# Antibody Fv mutants against a COX assembly mitochondrial protein from Ustilaginaceae

Target (unprefixed residues): MSSSTSDSTRPQRILSNREEDTLMKQQKAKALKQCRAQMQDFVECSKTRTISMLWSCRDQKHALRDCLRTYTSEEAMEREKQTFLQQPRDSDSRHV

Starting Fv (H: heavy, L: light, each numbered sequentially): VH: EVQLQESGTELVKPGASVKISCKASGYTFKYYFSHWVKQRPEQGLEWIGYIFTFFGYTKYNEKFKVKATLTADQSSSTAYMQLNSLTSEDSAVYFCKRNDFENPDKEYWGQGTTLTVSS VL: DIELTQSPSSLSASLGGKVTITCKASQDILGFLGWYQHKPGKGPRLLIHYTGALQPGIPSRFRGSGSGRDYSFSISNLEGGDIATYYCLQGYLHATFGGGTKLEIK

Modelled complex:
């Protein structure tokens, strides 16, 4: 219901819907960039095929799947949420 | 559970363009192929092409490479097909179909979009 | 592109009977052939993928077989609900539908 704001320091907070959406967008962008080579390998192997690429390009499919899971799986998202929640708020950039 | 909802029936003039949508529910981080299929009333089914939506990679049946443009919006889980320079030959029912990248044997179909190009 | 010749184009059979539909490819498609059921007003329904693998929820009276260029599909114990047009689809190179088979049951 309420979202965390940058001027709020609260222990044991959870991510707001907006913060979660931002992390998801960041992880999708990372996956798009970091998995481009695996995607290109899969596409090159499968360029004349439709369903048969599941068998003939199995190694390339698995490499792409594993790369995508690194950034966008439920496990990956949970790790990024925990890392985000452990980051200091912007109060560290201020001094009395 | 995945459900596909296509845009509604279209009545358009010759020479115009139309953009048909196919929205899925139940996909948040899934990677999928979105295929399009044409059915004319007295004819069977023709495969138009697909898009691998996350990457935007497309593959077309050569018959449709100039006629159709496939795009996708990953954030709304929606795939699109634009048909250009419409003629009466484009009057048909258009189905979207999706296959999950990781479990491609699971496939889902939209309800179909009826396009009528009036003369 | 790969052409699929589906036969027959139509057929009529009795309740409880058996029918067989064939699909011949213009080249070896290595078993990448599926069978669809299509009823008016609905989207096509995949029954069988990779030659003979039944989709979840499809009864075993539907059967597919074949290899290379030659594939067949059969329905046993025909029911009124089997009235439909059936299509083969190859997914080896691009995607190509067969011409379809209209099934009527008396």

All structures and binding effects here were computed, and however believable they look, none was measured.

## 1. H:33, H:102, L:50 and L:94

The first mutant had tyrosine in place of both H:Phe33 and L:His94, arginine in place of H:Glu102 and methionine in place of L:Tyr50. Computed binding fell far below that of the starting design, which remained the current lead.

H:Phe33 had packed against Phe42 and Met53, H:Glu102 had formed a salt bridge with Arg69, and L:His94 had hydrogen bonded to Thr48 and Thr50. L:Tyr50 had no stable contact. The mutant could not be placed reliably, though an arginine facing Arg65 and Arg69 suggested charge repulsion.

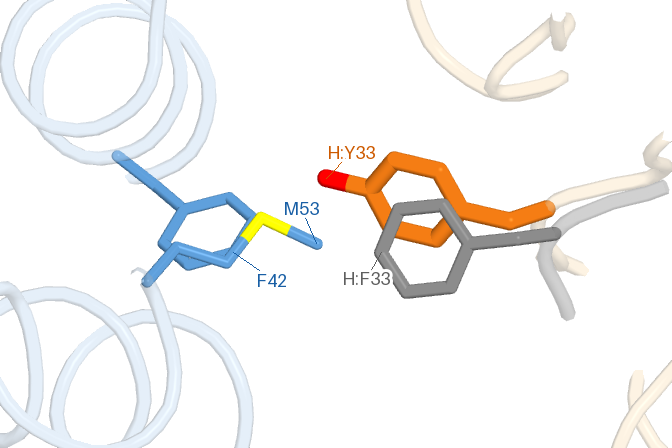
Tyrosine in place of H:Phe33, overlaid on the earlier pose beside Phe42 and Met53, with the old side chain gray, the new orange and the target blue. The close-ups each come from a single predicted structure, whose polar contacts are dashed; a bond that most other predictions lack is treated as absent in the text.

## 2. H:52 and H:101

With leucine in place of H:Phe52 and tyrosine in place of H:Phe101, computed binding went down sharply.

Both phenylalanines had rested on Leu64, and H:Phe101, in CDR-H3, also reached Phe42, Lys61 and Arg65. No dependable pose emerged. Losing one ring or burying a hydroxyl on the other may have spoiled the fit.

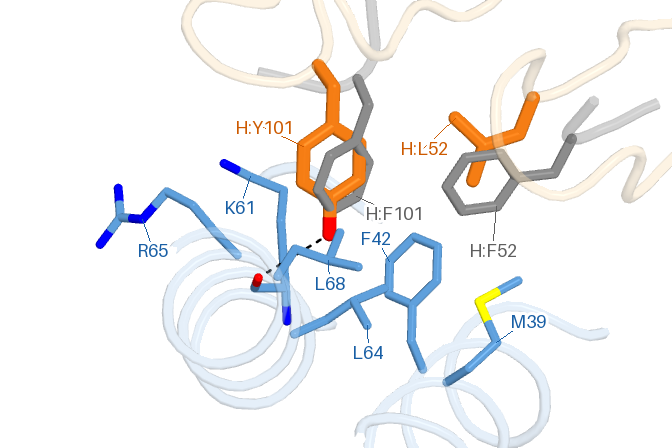
H:Leu52 and H:Tyr101 with Phe42, Lys61, Leu64 and Arg65.

## 3. H:31, H:50 and L:93

This mutant carried phenylalanine in place of both H:Tyr31 and H:Tyr50, and glycine in place of L:Leu93. Computed binding went up, making it the current lead.

Position H:31 stayed on Leu68 and exchanged a hydrogen bond to Thr72 for packing. H:Tyr50 had only grazed Arg49 and Thr50, whereas the less polar phenylalanine settled against Met53. L:Leu93 had brushed Thr48 and Arg49, but glycine formed backbone hydrogen bonds with Thr50, perhaps by letting CDR-L3 approach more closely. The three contributions could not be separated.

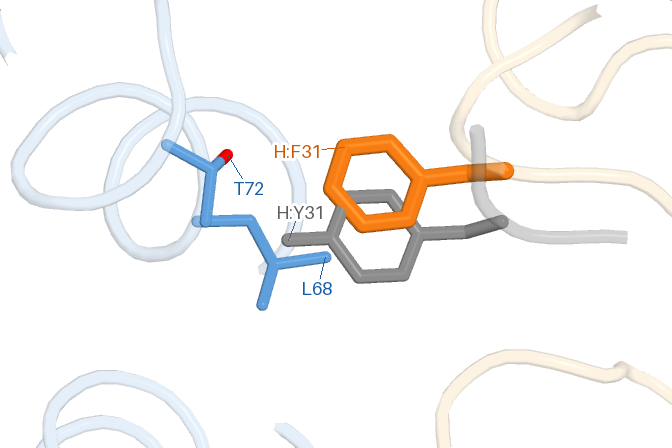
Phenylalanine in place of H:Tyr31, with Leu68 and Thr72.

## 4. H:54, H:101 and L:32

Glutamate in place of H:Phe54, tryptophan in place of H:Phe101 and leucine in place of L:Phe32 sent computed binding far down.

H:Phe54 had covered Lys28, Ala31, Leu32 and Leu68, a largely nonpolar patch likely to disfavor a carboxylate. H:Phe101 had lain against Lys61, Leu64 and Arg65, and L:Phe32 against Ser52 and Trp55. Without a trustworthy pose, the new contacts were unknown.

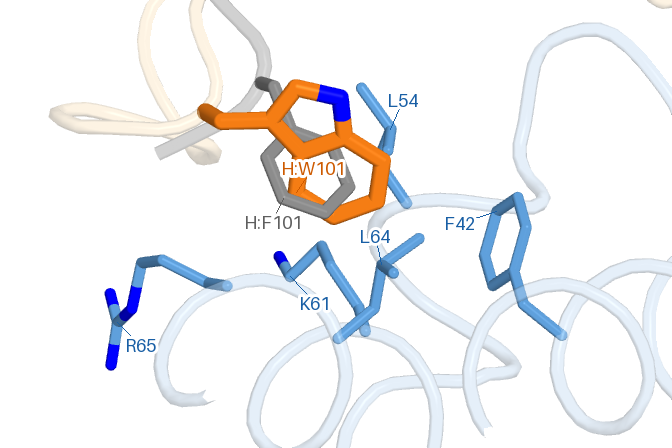
Tryptophan in place of H:Phe101, with Phe42, Leu54, Lys61, Leu64 and Arg65.

## 5. H:99 and H:102

CDR-H3 received glutamine in place of H:Asn99 and aspartate in place of H:Glu102. Computed binding held roughly level, and the current lead was kept.

The longer glutamine reached Leu54, where asparagine had made no lasting contact. The shorter aspartate stayed against Arg65 but traded the Arg69 salt bridge for a backbone hydrogen bond with Lys61, while H:Tyr57 lost Phe42. Gains and losses may have cancelled.

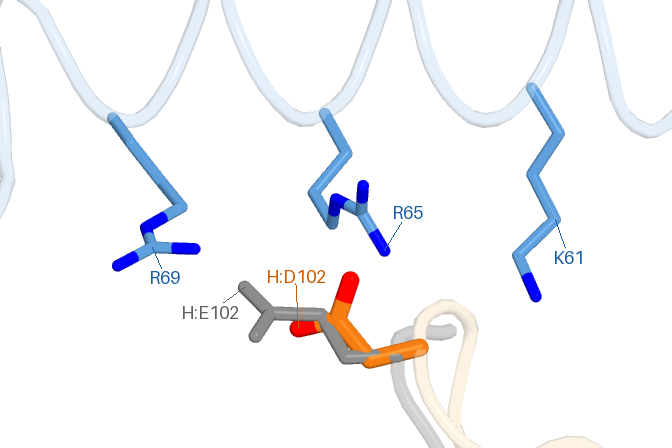
Aspartate in place of H:Glu102, with Lys61, Arg65 and Arg69.

## 6. H:101, L:94 and L:95

Here aspartate stood in place of H:Phe101, threonine in place of L:His94 and asparagine in place of L:Ala95. Computed binding went down.

Aspartate barely reached Lys61 and Arg65 and left Leu64, suggesting that an opposite charge was no substitute for the ring's packing. L:Thr94 lost histidine's faint contacts, while L:Asn95 gained a hydrogen bond to Thr50 and packing on Ile51. The pose moved, and L:Gly91 lost its backbone bond with Ile51.

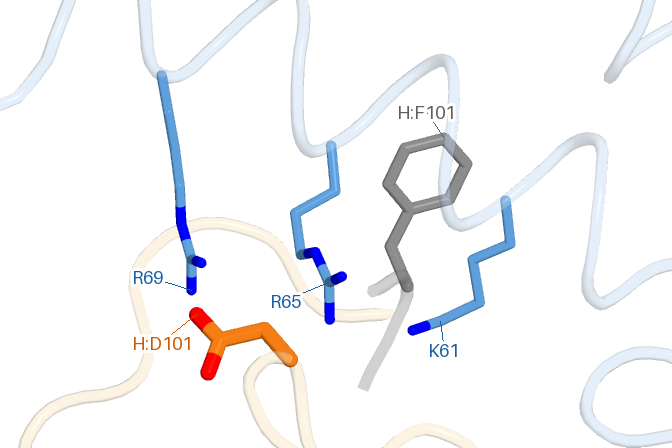
Aspartate in place of H:Phe101 near Lys61, Arg65 and Arg69, with the old binder overlaid on the new pose.

## 7. H:54, H:55, H:57 and L:32

The mutations were serine in place of H:Phe54, tryptophan in place of H:Phe55, asparagine in place of H:Tyr57 and tyrosine in place of L:Phe32. A large drop in computed binding followed.

In a shifted pose, serine kept only Leu32 from the H:Phe54 patch. H:Asn57 touched Met39 and Val43 but lost Phe42 and the Ser46 hydrogen bond. H:Trp55 spread onto Leu32, Leu64 and Leu68, and L:Tyr32 added Ser56, yet these gains apparently could not offset two missing CDR-H2 rings.

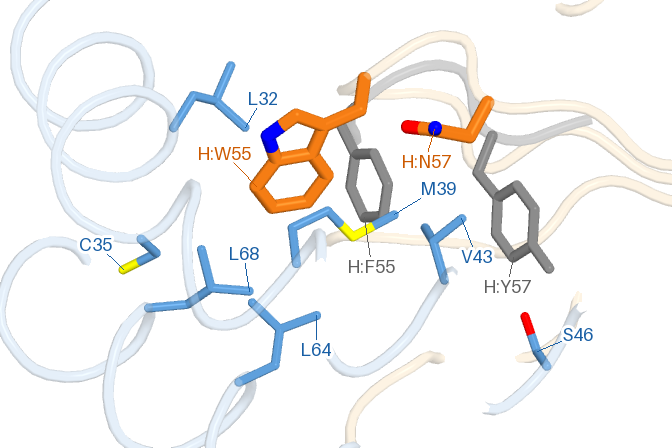
H:Trp55 and H:Asn57 with Leu32, Met39, Val43, Ser46, Leu64 and Leu68.

## 8. H:99, H:102, H:104 and L:30

Glutamine in place of H:Asn99 and aspartate in place of H:Glu102 returned, joined by methionine in place of H:Pro104 and serine in place of L:Leu30. Computed binding rose, and all four passed into the current lead.

H:Asp102 behaved as in mutant 5, and H:Gln99 just grazed Ile51 and Leu54. Methionine packed on Leu54 as proline had, and neither residue at L:30 held a contact. Comparison with mutant 5 pointed to one or both of the added mutations, although the contacts did not reveal why.

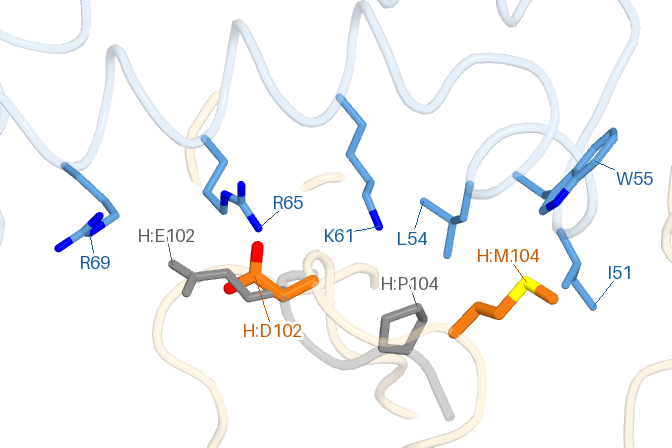
H:Asp102 and H:Met104 with Ile51, Leu54, Lys61, Arg65 and Arg69.

## 9. H:50, H:57, L:32 and L:93

This mutant combined tyrosine in place of both H:Phe50 and L:Phe32, phenylalanine in place of H:Tyr57 and leucine in place of L:Gly93. Computed binding went down steeply.

The two reversions, at H:50 and L:93, removed packing on Thr50 and Met53 and the glycine's bonds to Thr50. Nearby L:Gly91 also lost bonds to Thr50 and Ile51. H:Phe57 kept Val43 but had no hydroxyl for Ser46, and L:Tyr32 only skimmed Trp55. The grip around Thr50 seemed to have loosened broadly.

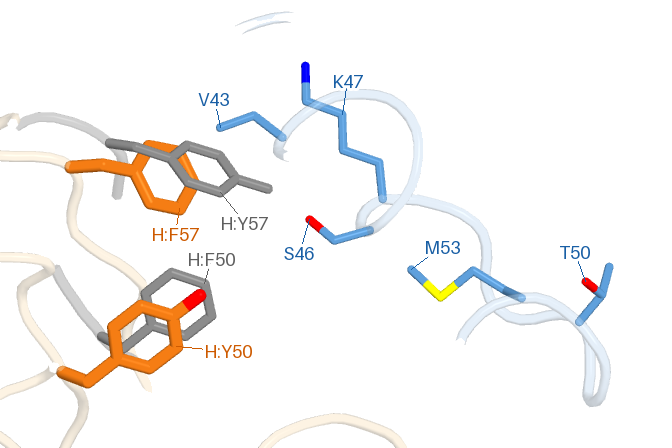
H:Tyr50 and H:Phe57 with Val43, Ser46, Lys47, Thr50 and Met53.

## 10. H:30 and H:106

With asparagine in place of H:Lys30 and glutamate in place of H:Lys106, computed binding went up. This mutant became the current lead.

Neither new residue held the target, and the H:Lys30 hydrogen bond to the Thr72 backbone disappeared. H:Thr28 and H:Phe29 gained packing on Met24, and H:Phe29 on Thr72, while H:Phe31 and H:Phe55 lost some contacts. A less positive antibody may have better suited this lysine- and arginine-rich site.

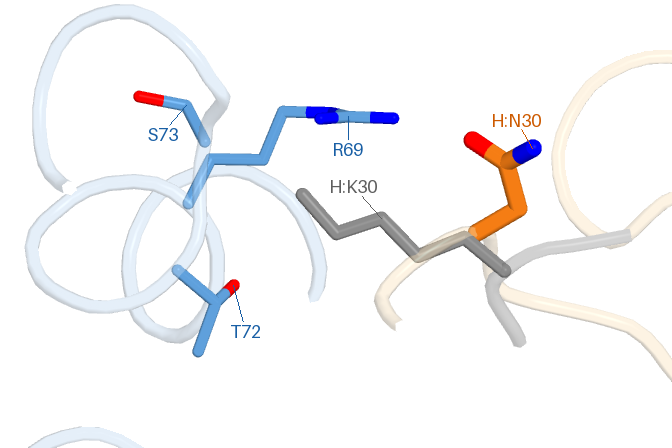
Asparagine in place of H:Lys30, with Arg69, Thr72 and Ser73.

## 11. H:31, H:57, H:104 and L:93

Alanine in place of both H:Phe31 and H:Met104, proline in place of H:Tyr57 and aspartate in place of L:Gly93 drove computed binding far down.

H:Ala31 no longer reached Leu68. H:Pro57 retained Val43 but neither Phe42 nor Ser46, and H:Ala104 kept Leu54 but not Ile51. L:Asp93 lost the backbone bonds with Thr50. Three smaller side chains probably left the nonpolar surface poorly covered.

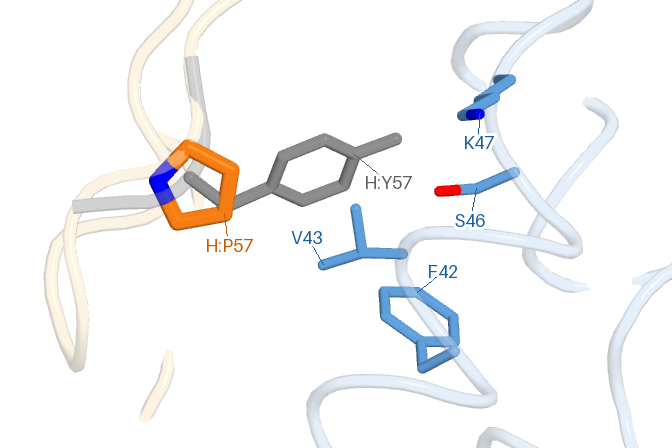
Proline in place of H:Tyr57, with Phe42, Val43, Ser46 and Lys47.

## 12. H:31 and H:101

Tryptophan was put in place of both H:Phe31 and H:Phe101, and computed binding declined.

H:Trp31 added Arg65 to its Leu68 contact. H:Trp101 kept Phe42, Lys61 and Leu64 and gained a backbone hydrogen bond with Lys61, but lost Arg65. H:Thr28 left Met24, and H:Phe29 left Thr72 and Met77, so the larger rings may have displaced CDR-H1.

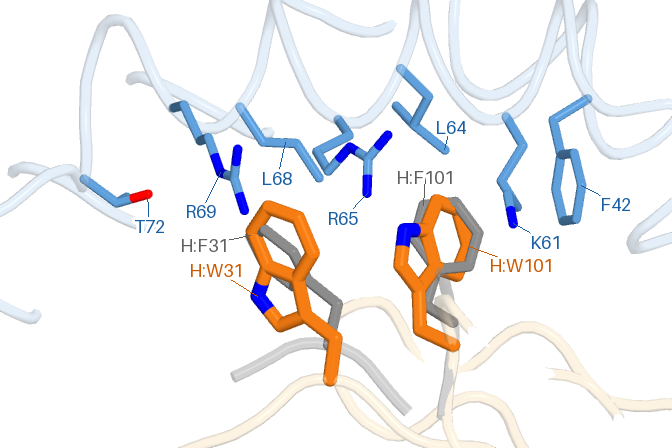
H:Trp31 and H:Trp101 with Phe42, Lys61, Leu64, Arg65 and Leu68.

## 13. H:31 and L:32

The next mutant had proline in place of H:Phe31 and isoleucine in place of L:Phe32. Computed binding went down by a wide margin.

Proline scarcely met Leu68, and isoleucine kept Ser52 but lost Trp55. H:Thr28, H:Phe33 and H:Phe50 each shed a contact too. Both new residues were nonpolar, suggesting that these positions also needed a ring's reach and shape.

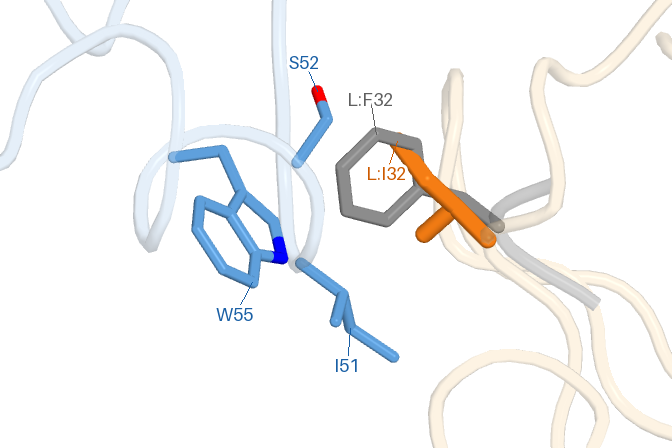
Isoleucine in place of L:Phe32, with Ile51, Ser52 and Trp55.

## 14. H:31, H:54, H:102 and L:93

With valine in place of H:Phe31, tyrosine in place of H:Phe54, lysine in place of H:Asp102 and proline in place of L:Gly93, computed binding fell heavily.

The pose changed, taking H:Val31 and H:Tyr54 off Leu68 and onto Leu32 and Met39. H:Lys102 lost aspartate's bond with Lys61 and salt bridge with Arg65, consistent with like charges repelling. L:Pro93, which has no backbone NH, made no hydrogen bond to Thr50.

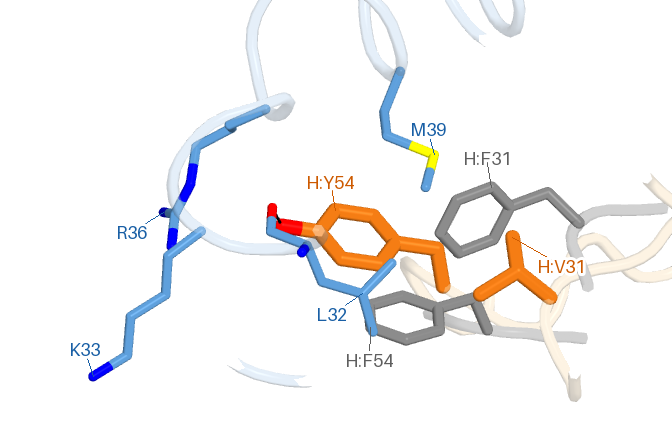
H:Val31 and H:Tyr54 near Leu32, Lys33, Arg36 and Met39, with the old binder overlaid on the new pose.

## 15. L:32 and L:93

Methionine in place of L:Phe32 and aspartate in place of L:Gly93 lowered computed binding.

Methionine held neither Ser52 nor Trp55. Aspartate again forfeited glycine's bonds with Thr50, and L:Gly91 and L:Tyr92 each lost a backbone hydrogen bond. New bonds from L:His94 to Thr50 and H:Asp102 to Arg69 apparently did not compensate.

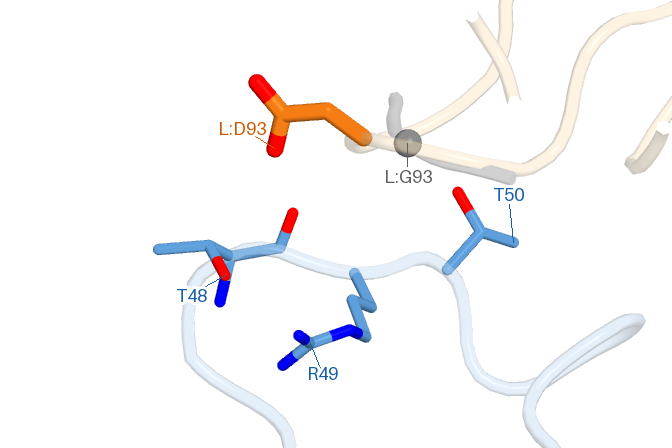
Aspartate in place of L:Gly93, with Thr48, Arg49 and Thr50.

## 16. H:101 and L:92

This mutant bore serine in place of H:Phe101 and glycine in place of L:Tyr92. Computed binding went down a long way.

Serine only brushed Arg65, abandoning Phe42, Lys61 and Leu64. Glycine lost tyrosine's packing on Arg49 and its backbone bond with Ser52. The antibody shifted and H:Phe52 moved onto Leu64 and Leu68, but this seemed a poor exchange for two aromatic anchors.

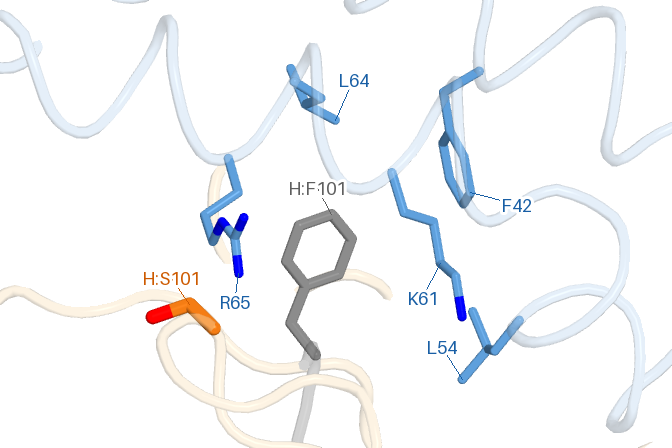
Serine in place of H:Phe101, with Phe42, Leu54, Lys61, Leu64 and Arg65.

## The best design and what the target favored

Mutant 10 was best overall, combining its own mutations with those of mutants 3 and 8. Its computed binding was far above the start, and its interface was predicted with confidence.

Final sequence: VH: EVQLQESGTELVKPGASVKISCKASGYTFNFYFSHWVKQRPEQGLEWIGFIFTFFGYTKYNEKFKVKATLTADQSSSTAYMQLNSLTSEDSAVYFCKRQDFDNMDEEYWGQGTTLTVSS VL: DIELTQSPSSLSASLGGKVTITCKASQDISGFLGWYQHKPGKGPRLLIHYTGALQPGIPSRFRGSGSGRDYSFSISNLEGGDIATYYCLQGYGHATFGGGTKLEIK

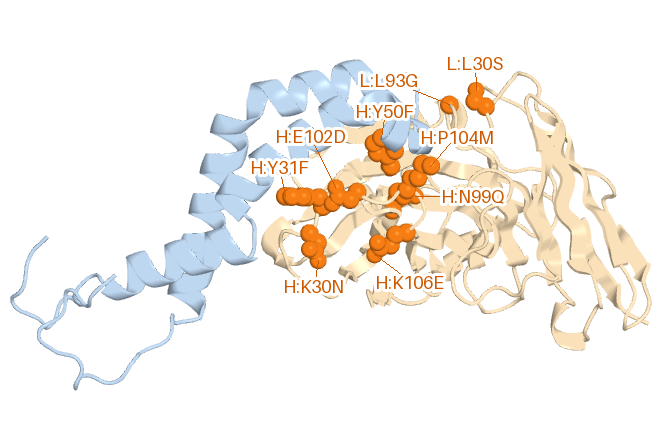
The final complex, with the target pale blue, the binder pale orange and the side chains that differ from the start as orange spheres.

Since mutations always came in groups, preferences at single positions were inferences. The predictions favored aromatic cover of the target's helices: H:Phe101 on Phe42 and Leu64, H:Phe54 on Ala31 and Leu32, H:Phe31 on Leu68, H:Phe33 and H:Phe50 on Met53, and L:Phe32 on Trp55. H:Tyr57 supplied both packing and a hydrogen bond to Ser46, while H:Phe29 and H:Phe55 covered Met24 and Met39, respectively.

Around Thr50 to Ser52, the predictions favored backbone hydrogen bonds from L:91 to L:93, with glycine at L:93. Near Arg65 and Arg69 they favored an acidic H:102, and fewer lysines at H:30 and H:106 may also have helped.

The changes to avoid were a positive charge at H:102, a side chain at L:93, and small, polar or aliphatic replacements for the key rings. Larger was no safer, since every mutant that introduced tryptophan had lower computed binding.